# Minibinder variants against a Bacillota dodecin domain protein

The target is a dodecin domain-containing protein from Bacillota.

Target sequence: MAVVKVLNVVGDSTVSWEDAIHKAVEEAAKTIDNISGIEVVNQTANVKNGKIVEYKANIQIAYRADQGLD

Starting minibinder, 91 residues: DPIVVLAAVRLPDRKVVLTRRGRRYAVVVALRDPDGGPDTYERELTLEFEEENERLARRLYAAFAGMPPAEAERALTGSAAINALLDRLSQ

Computed backbone of the complex, before any changes:
């Protein structure tokens, strides 16, 4: 029996939301082997001098927590 | 500082909100989830502006309130589209 758990992560980037998401997932994958999906909850950015200078993505990472094998 | 809603609109495909907290502004756009039933939103974008960008923030709110649904979706799904919009509104 598997339980799906959710981890909330905020990634950031000076390049794009896509990059922020990729970095957040890559970091989570270092400690989570069974990532089954992600959902982007929201995207934020800071605007200075008419330009975006910082991107952040708030994501939920779904994973299977109980593999049953010890 | 408390968050003050300066403007808000609910459209068939999205909601758009302009807020102020202290001397900073934010524009929030959330797309309706077409499969999730009424009043459900699937994706949210927030742009935060320093006080010197008040005019740009207000113009962005108005643009999101008035643009076609396909354009709004593109702006929320890609960094390039939102940057192009900001450049146009900054002129």
């Amino acid at each position: 029996m598997a339980v799906v758990k959710v981890l909330n992560v905020v990634g950031d980037s000076t390049v794009s939301w896509e990059d922020a998401i990729h970095k957040a997932v890559e970091e989570a994958a270092k400690t989570i082997d069974n990532i089954s999906g992600i959902e982007v909850v929201n995207q934020t950015a800071n605007v200075k001098n008419g330009k975006i200078v910082e991107y952040k993505a708030n994501i939920q990472i779904a994973y299977r927590a109980d593999q049953g094998l010890d | 500082d408390p968050i003050v809603v300066l403007a808000a609109v609910r459209l068939p495909d999205r909601k758009v909100v302009l807020t102020r907290r202290g001397r900073r502004y934010a524009v929030v756009v959330a797309l309706r989830d077409p499969d999730g039933g009424p009043d459900t939103y699937e994706r949210e974008l927030t742009l935060e502006f320093e006080e010197e960008n008040e005019r740009l923030a207000r113009r962005l709110y108005a643009a999101f309130a008035g643009m076609p649904p396909a354009e709004a979706e593109r702006a929320l799904t890609g960094s390039a589209a939102i940057n192009a919009l900001l450049d146009r509104l900054s002129q």

The site follows a target strand from V40 to K48, turns through N49 and G50, and continues to K51, I52 and Y55. Nearby, S16 leads into a helix bearing W17 and E18. The binder pairs its fourth strand with the target strand and sets its third helix against target W17 and Y55.

All structures and binding effects here are computed, and however plausible, none has been measured.

## N83W

Binder N83, in the third helix, hydrogen-bonds to target Y55. With tryptophan there, the mutant is predicted to bind more weakly than the starting design. Its placement on the target is uncertain, but the large ring may fit poorly where a small amide serves as a polar partner.

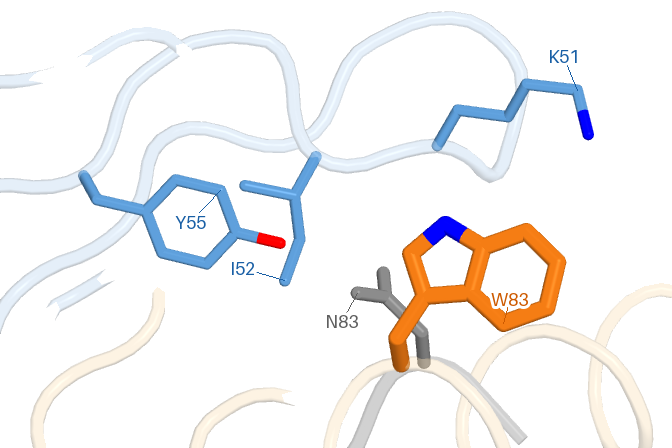
N83W beside target K51, I52 and Y55, with the old side chain gray, the new one orange and target residues blue. Each close-up shows one of several predicted models, with close polar atoms joined by dashes; the discussion ignores those that don't recur across predictions.

## L45F, N53T and N83F

Binder L45, in the fourth strand, rests on target W17 and Q43. Binder loop residue N53 hydrogen-bonds to the target G50 backbone, and N83 to target Y55. Changing all three gives weaker predicted binding and no reliable pose. The phenylalanines may crowd the interface, though no single change can be blamed.

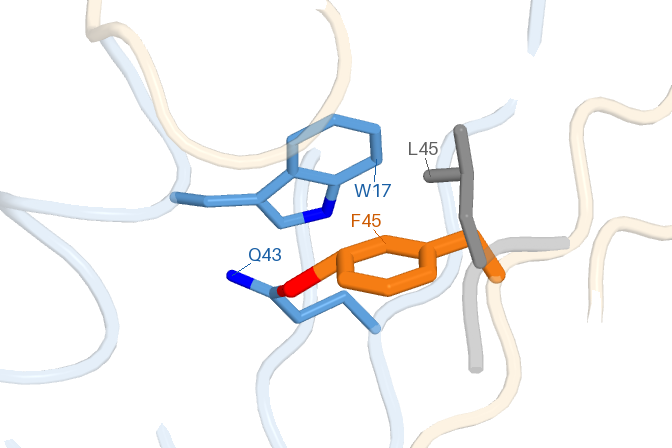
L45F with target W17 and Q43.

## N53Y, S79L and N83W

This mutant enlarges binder N53 and N83, the partners of target G50 and Y55, along with third-helix S79, which touches target S16, W17 and Y55 and hydrogen-bonds to E18. It is predicted to bind more weakly. The new contacts are unresolved, but trading small polar groups for bulk plausibly costs hydrogen bonds.

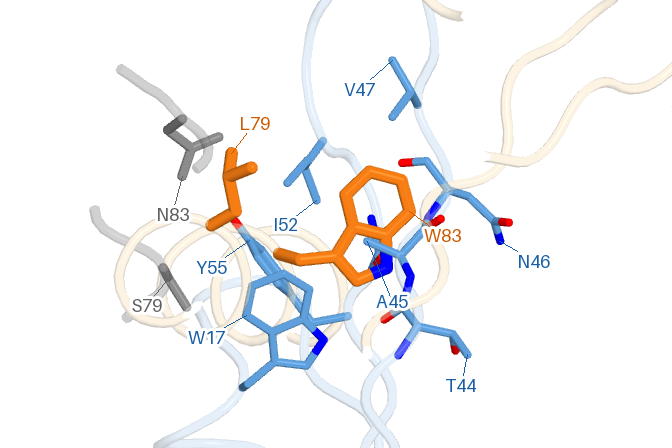
S79L and N83W laid onto the earlier design's pose, near target W17, V47, I52 and Y55.

## S79M

Here binder S79 changes alone, giving up the hydroxyl that sits by target S16, W17 and E18. The methionine mutant is expected to bind more weakly and cannot be placed with confidence. A long nonpolar chain probably suits the start of the target helix less well than serine does.

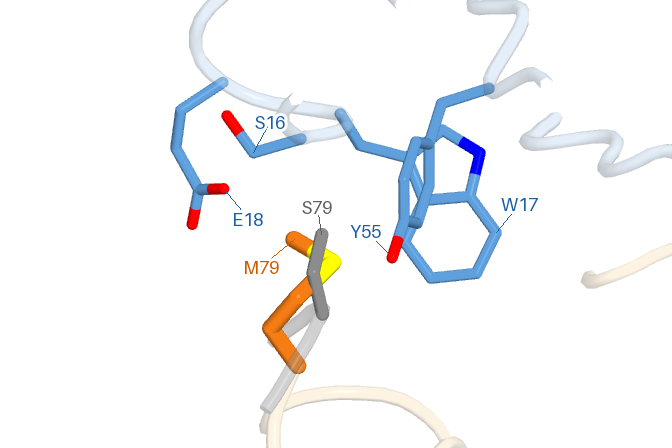
S79M with target S16, W17, E18 and Y55.

## F49Y

Binder F49 ends the fourth strand and lies against target V47. Tyrosine adds only a hydroxyl, and the prediction is weaker binding. No dependable pose shows why, although a polar group may be costly in this hydrophobic spot.

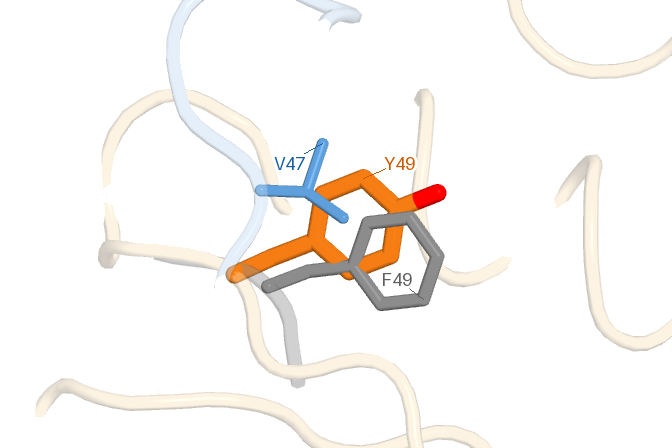
F49Y with target V47.

## E44S

In the fourth strand, binder E44 leans on target N42 and pairs its backbone with target Q43. The serine mutant is predicted to bind more tightly and becomes the running best. S44 loses the N42 contact but makes backbone hydrogen bonds with target V41 as well as Q43, while binder R43 now reaches target V40. The shorter side chain may let the strands pair over a longer stretch.

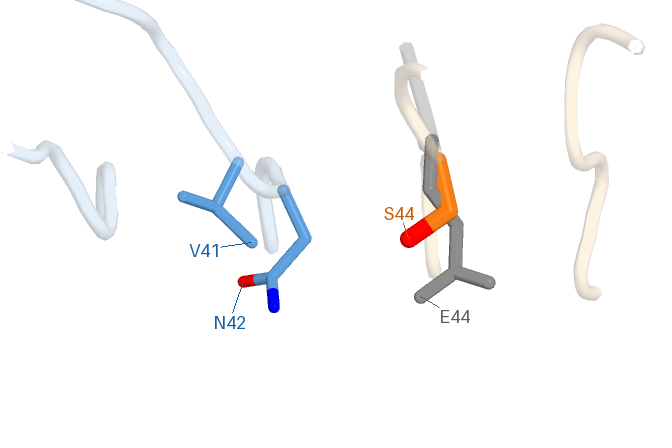
E44S with target V41 and N42.

## E48P

With E44S carried forward, this change puts proline at binder E48, whose backbone hydrogen-bonds to target A45 and V47. The mutant is predicted to bind much more weakly, with no clear bound arrangement. Proline lacks an amide hydrogen and restricts the backbone, so it probably breaks the strand pairing.

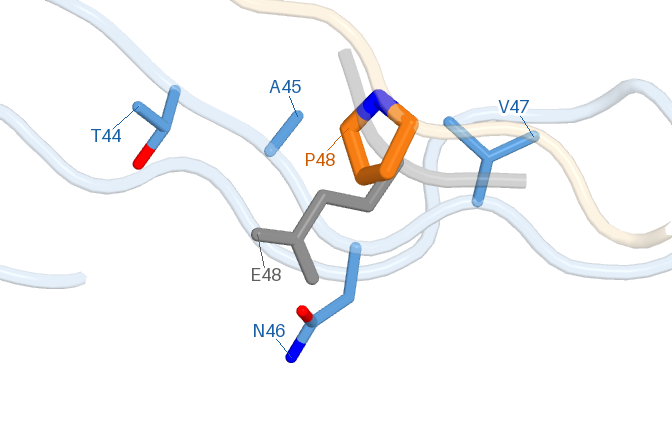
E48P with target T44, A45, N46 and V47.

## R24Q, L45M and S79V

Binder R24, in the third strand, grazes target N46, and L45 contacts target W17 and Q43. In the running best, binder S79 touches target S16 and hydrogen-bonds to E18 and the W17 backbone. Predicted binding is far weaker after these changes, and the pose is uncertain. Loss of the serine hydroxyl would agree with S79M, but the other changes may contribute.

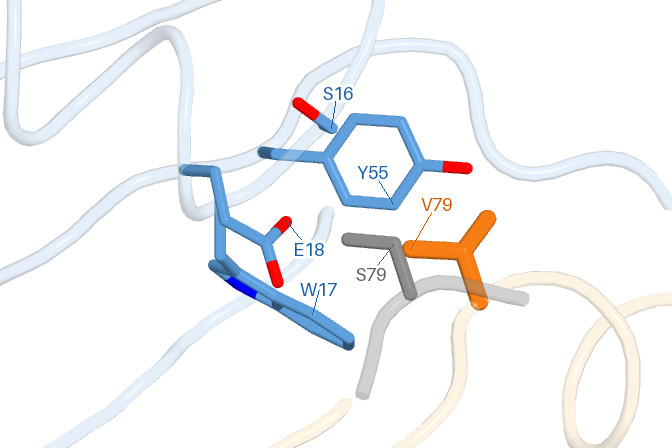
S79V with target S16, W17, E18 and Y55.

## G78Y

Binder G78, in the loop before the third helix, only brushes target W17 and E18. With tyrosine, the mutant is predicted to bind about as tightly, and the change is not kept. Y78 makes just a glancing contact with target E18, which suggests that the ring stays largely outside the interface.

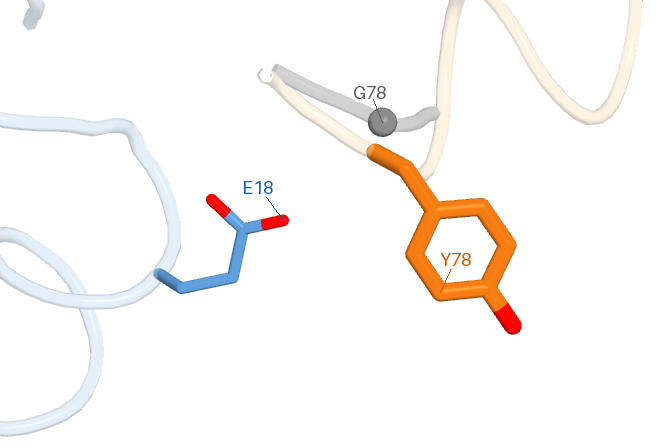
G78Y with target E18.

## L56I

From the first helix, binder L56 presses against target G50. Its isomer isoleucine is predicted to weaken binding. The resulting contacts are unclear, but branching closer to the backbone may spoil the fit against the target's turn or strain the binder helix.

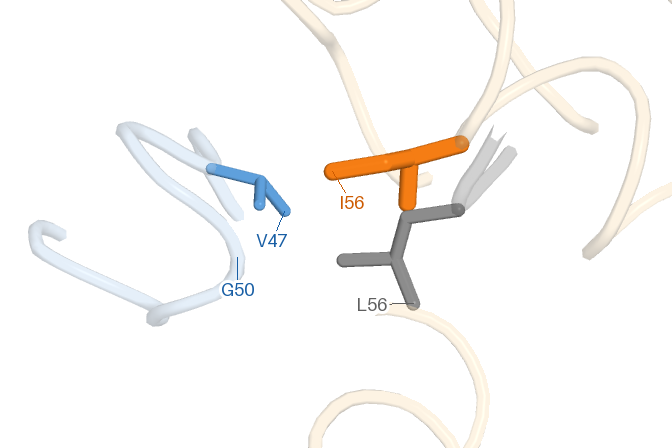
L56I with target V47 and G50.

## T77S

Binder T77, in the second helix, lightly touches target E18 and Q43. Removing its methyl group leaves predicted binding essentially unchanged, so the running best keeps threonine. S77 has no persistent target contact, and binder R43 loses its contacts with target V40 and Q43. The contacts do not explain why those losses cost so little.

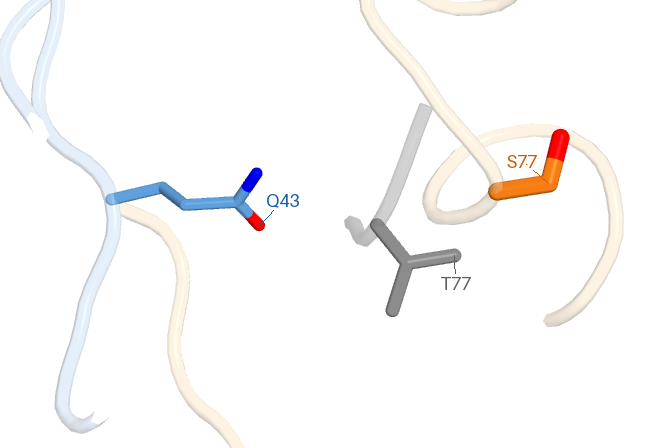
T77S with target Q43.

## S44Y, T46W and I82Y

Binder S44 pairs its backbone with target V41 and Q43, and T46 with target Q43 and A45, while third-helix I82 sits on target W17. With aromatics at all three positions, the mutant is expected to bind far more weakly. No trustworthy pose emerges. The combined bulk may obstruct strand pairing or the fit around target W17.

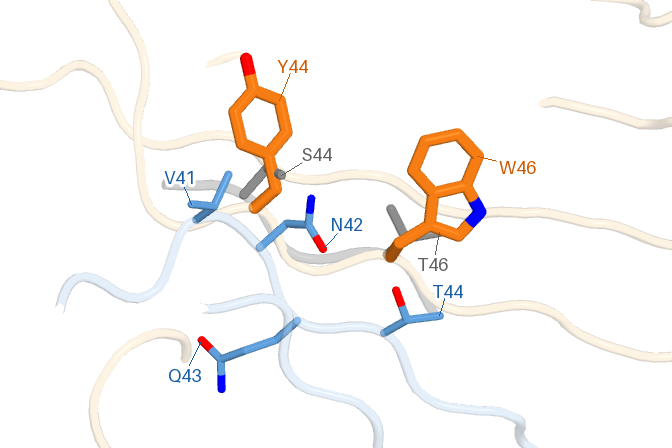
S44Y and T46W laid onto the earlier design's pose, with target V41, N42, Q43 and T44.

## R43M, L56W and T77Q

Binder R43 lies against target V40 and hydrogen-bonds to Q43. Binder L56 meets target G50, and T77 skims target E18 and Q43. Much weaker binding is predicted for this mutant, whose position on the target is unsettled. Losing arginine's polar group and crowding the turn with tryptophan are both possible causes.

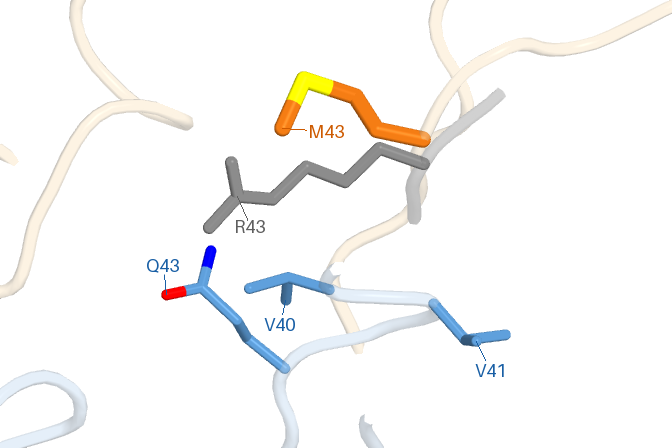
R43M with target V40, V41 and Q43.

## L47M, E48S and S79A

In the binder's fourth strand, L47 contacts target W17 and V47, and E48 pairs with target A45 and V47. Binder S79 hydrogen-bonds to target W17 and E18. Together, the changes are predicted to weaken binding and leave the pose in doubt. Alanine is small but has no hydroxyl, so size may not be all that matters at position 79, though this mutant cannot isolate that effect.

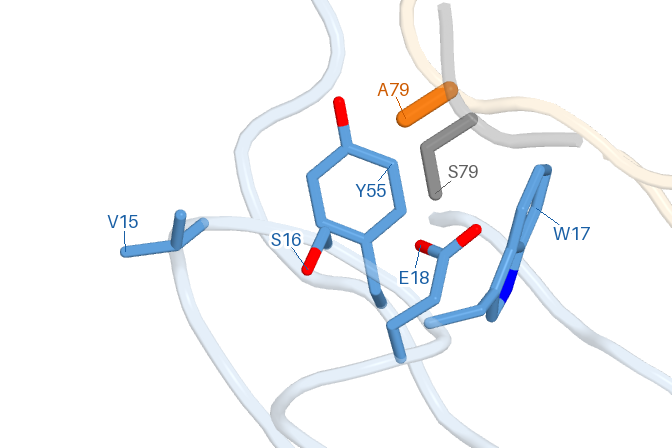
S79A with target V15, S16, W17, E18 and Y55.

## S44R

Binder S44 meets target V41 and Q43 through backbone hydrogen bonds. The arginine mutant is predicted to bind more weakly. R44 keeps that pairing and touches target N42, and the backbone of binder L76 gains a hydrogen bond to target Q43, so the contacts alone do not explain the result. Glutamate also touches N42 and ranks below serine, suggesting that a long side chain carries a cost here.

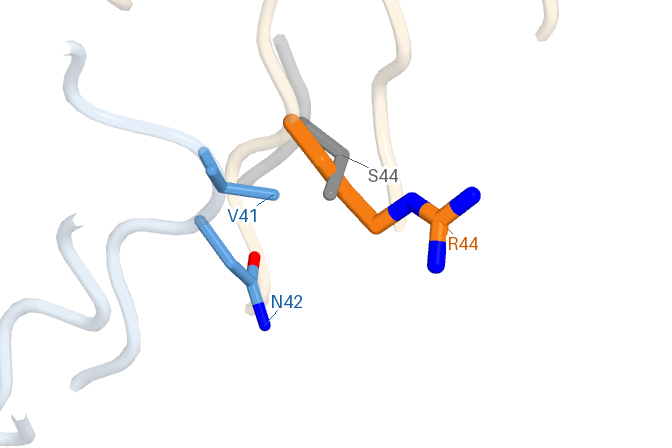
S44R with target V41 and N42.

## F49H

Histidine replaces binder F49, the ring against target V47, and modelled binding weakens. H49 still touches V47, but its surroundings shift. Binder E48, E50 and E51 gain contacts with target T44, N46 and K48, respectively. Meanwhile, binder L47 leaves target W17, E50 leaves target K48, and N53 loses its hydrogen bond to target G50. As with tyrosine, a more polar ring seems less suited to this position.

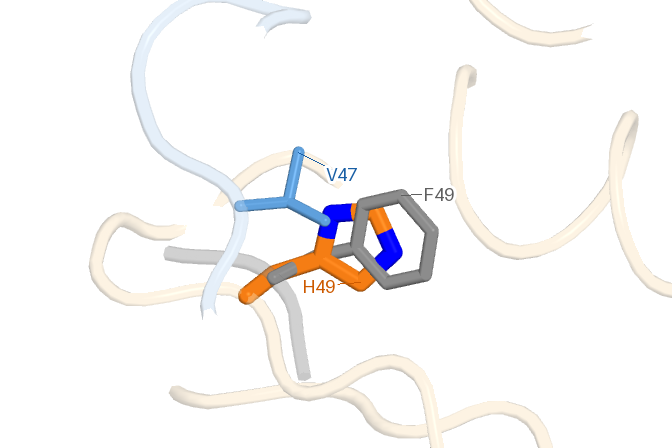
F49H with target V47.

## E42R, E48Y and N53D

Binder E42, in the fourth strand, makes only faint contact with target E39, V40 and V41. Binder E48 pairs with target A45 and V47, and N53 hydrogen-bonds to the target G50 backbone. This mutant is predicted to bind much more tightly and becomes the running best.

Y48 preserves the backbone pairing and lies against target T44. D53 hydrogen-bonds to the backbone of target N49 and G50 and rests against N49, while R42 merely grazes target V41. Tyrosine suits strands and may usefully cover T44, and aspartate is a good acceptor for backbone amides in a turn. Replacing E42 might also ease repulsion from target E39. No change is tested alone, so the credit belongs to the set.

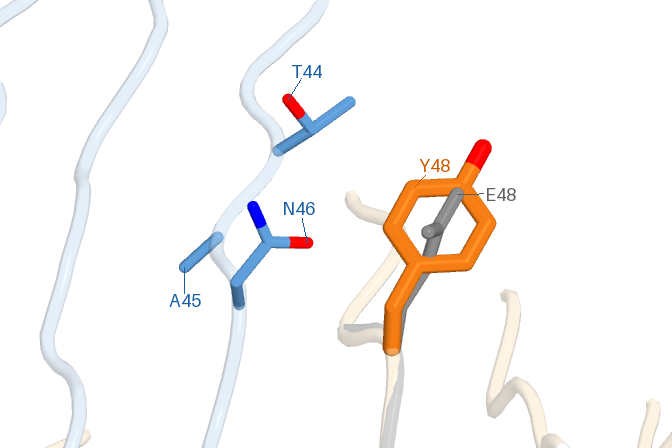
E48Y with target T44, A45 and N46.

## The complex and its interface

The overall best design carries E42R, E44S, E48Y and N53D, and is predicted to bind far more tightly than the start, with a confidently modelled interface.

Its sequence: DPIVVLAAVRLPDRKVVLTRRGRRYAVVVALRDPDGGPDTYRRSLTLYFEEEDERLARRLYAAFAGMPPAEAERALTGSAAINALLDRLSQ

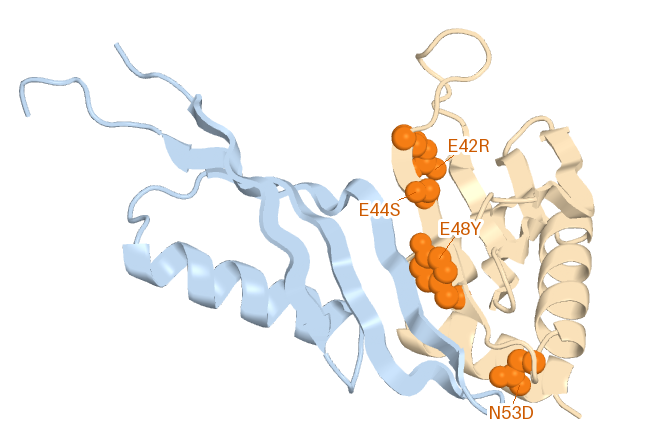
The whole final complex, with the target pale blue, the binder pale orange and side chains that differ from the start as orange spheres.

The predictions favor a binder strand whose backbone at positions 44, 46 and 48 pairs with target Q43, A45 and V47. Small serine is preferred at 44 over glutamate or arginine. Tyrosine at 48 is favored in combination with arginine at 42 and aspartate at 53, which engages the target's turn.

Hydrophobic side chains flank that pairing. Binder L45, L47 and I82 gather around target W17, although they are changed only in groups, and binder L86 meets target I52. The predictions prefer phenylalanine at 49 against target V47 and leucine at 56 against target G50. In the third helix they favor small polar residues, with S79 at target W17 and E18 and N83 at target Y55. Binder D87 adds a salt bridge to target K51 whose value is untested.

The predictions argue against proline in the paired strand, long side chains at 44, more polar rings at 49, isoleucine at 56, and bulky nonpolar replacements for S79 or N83.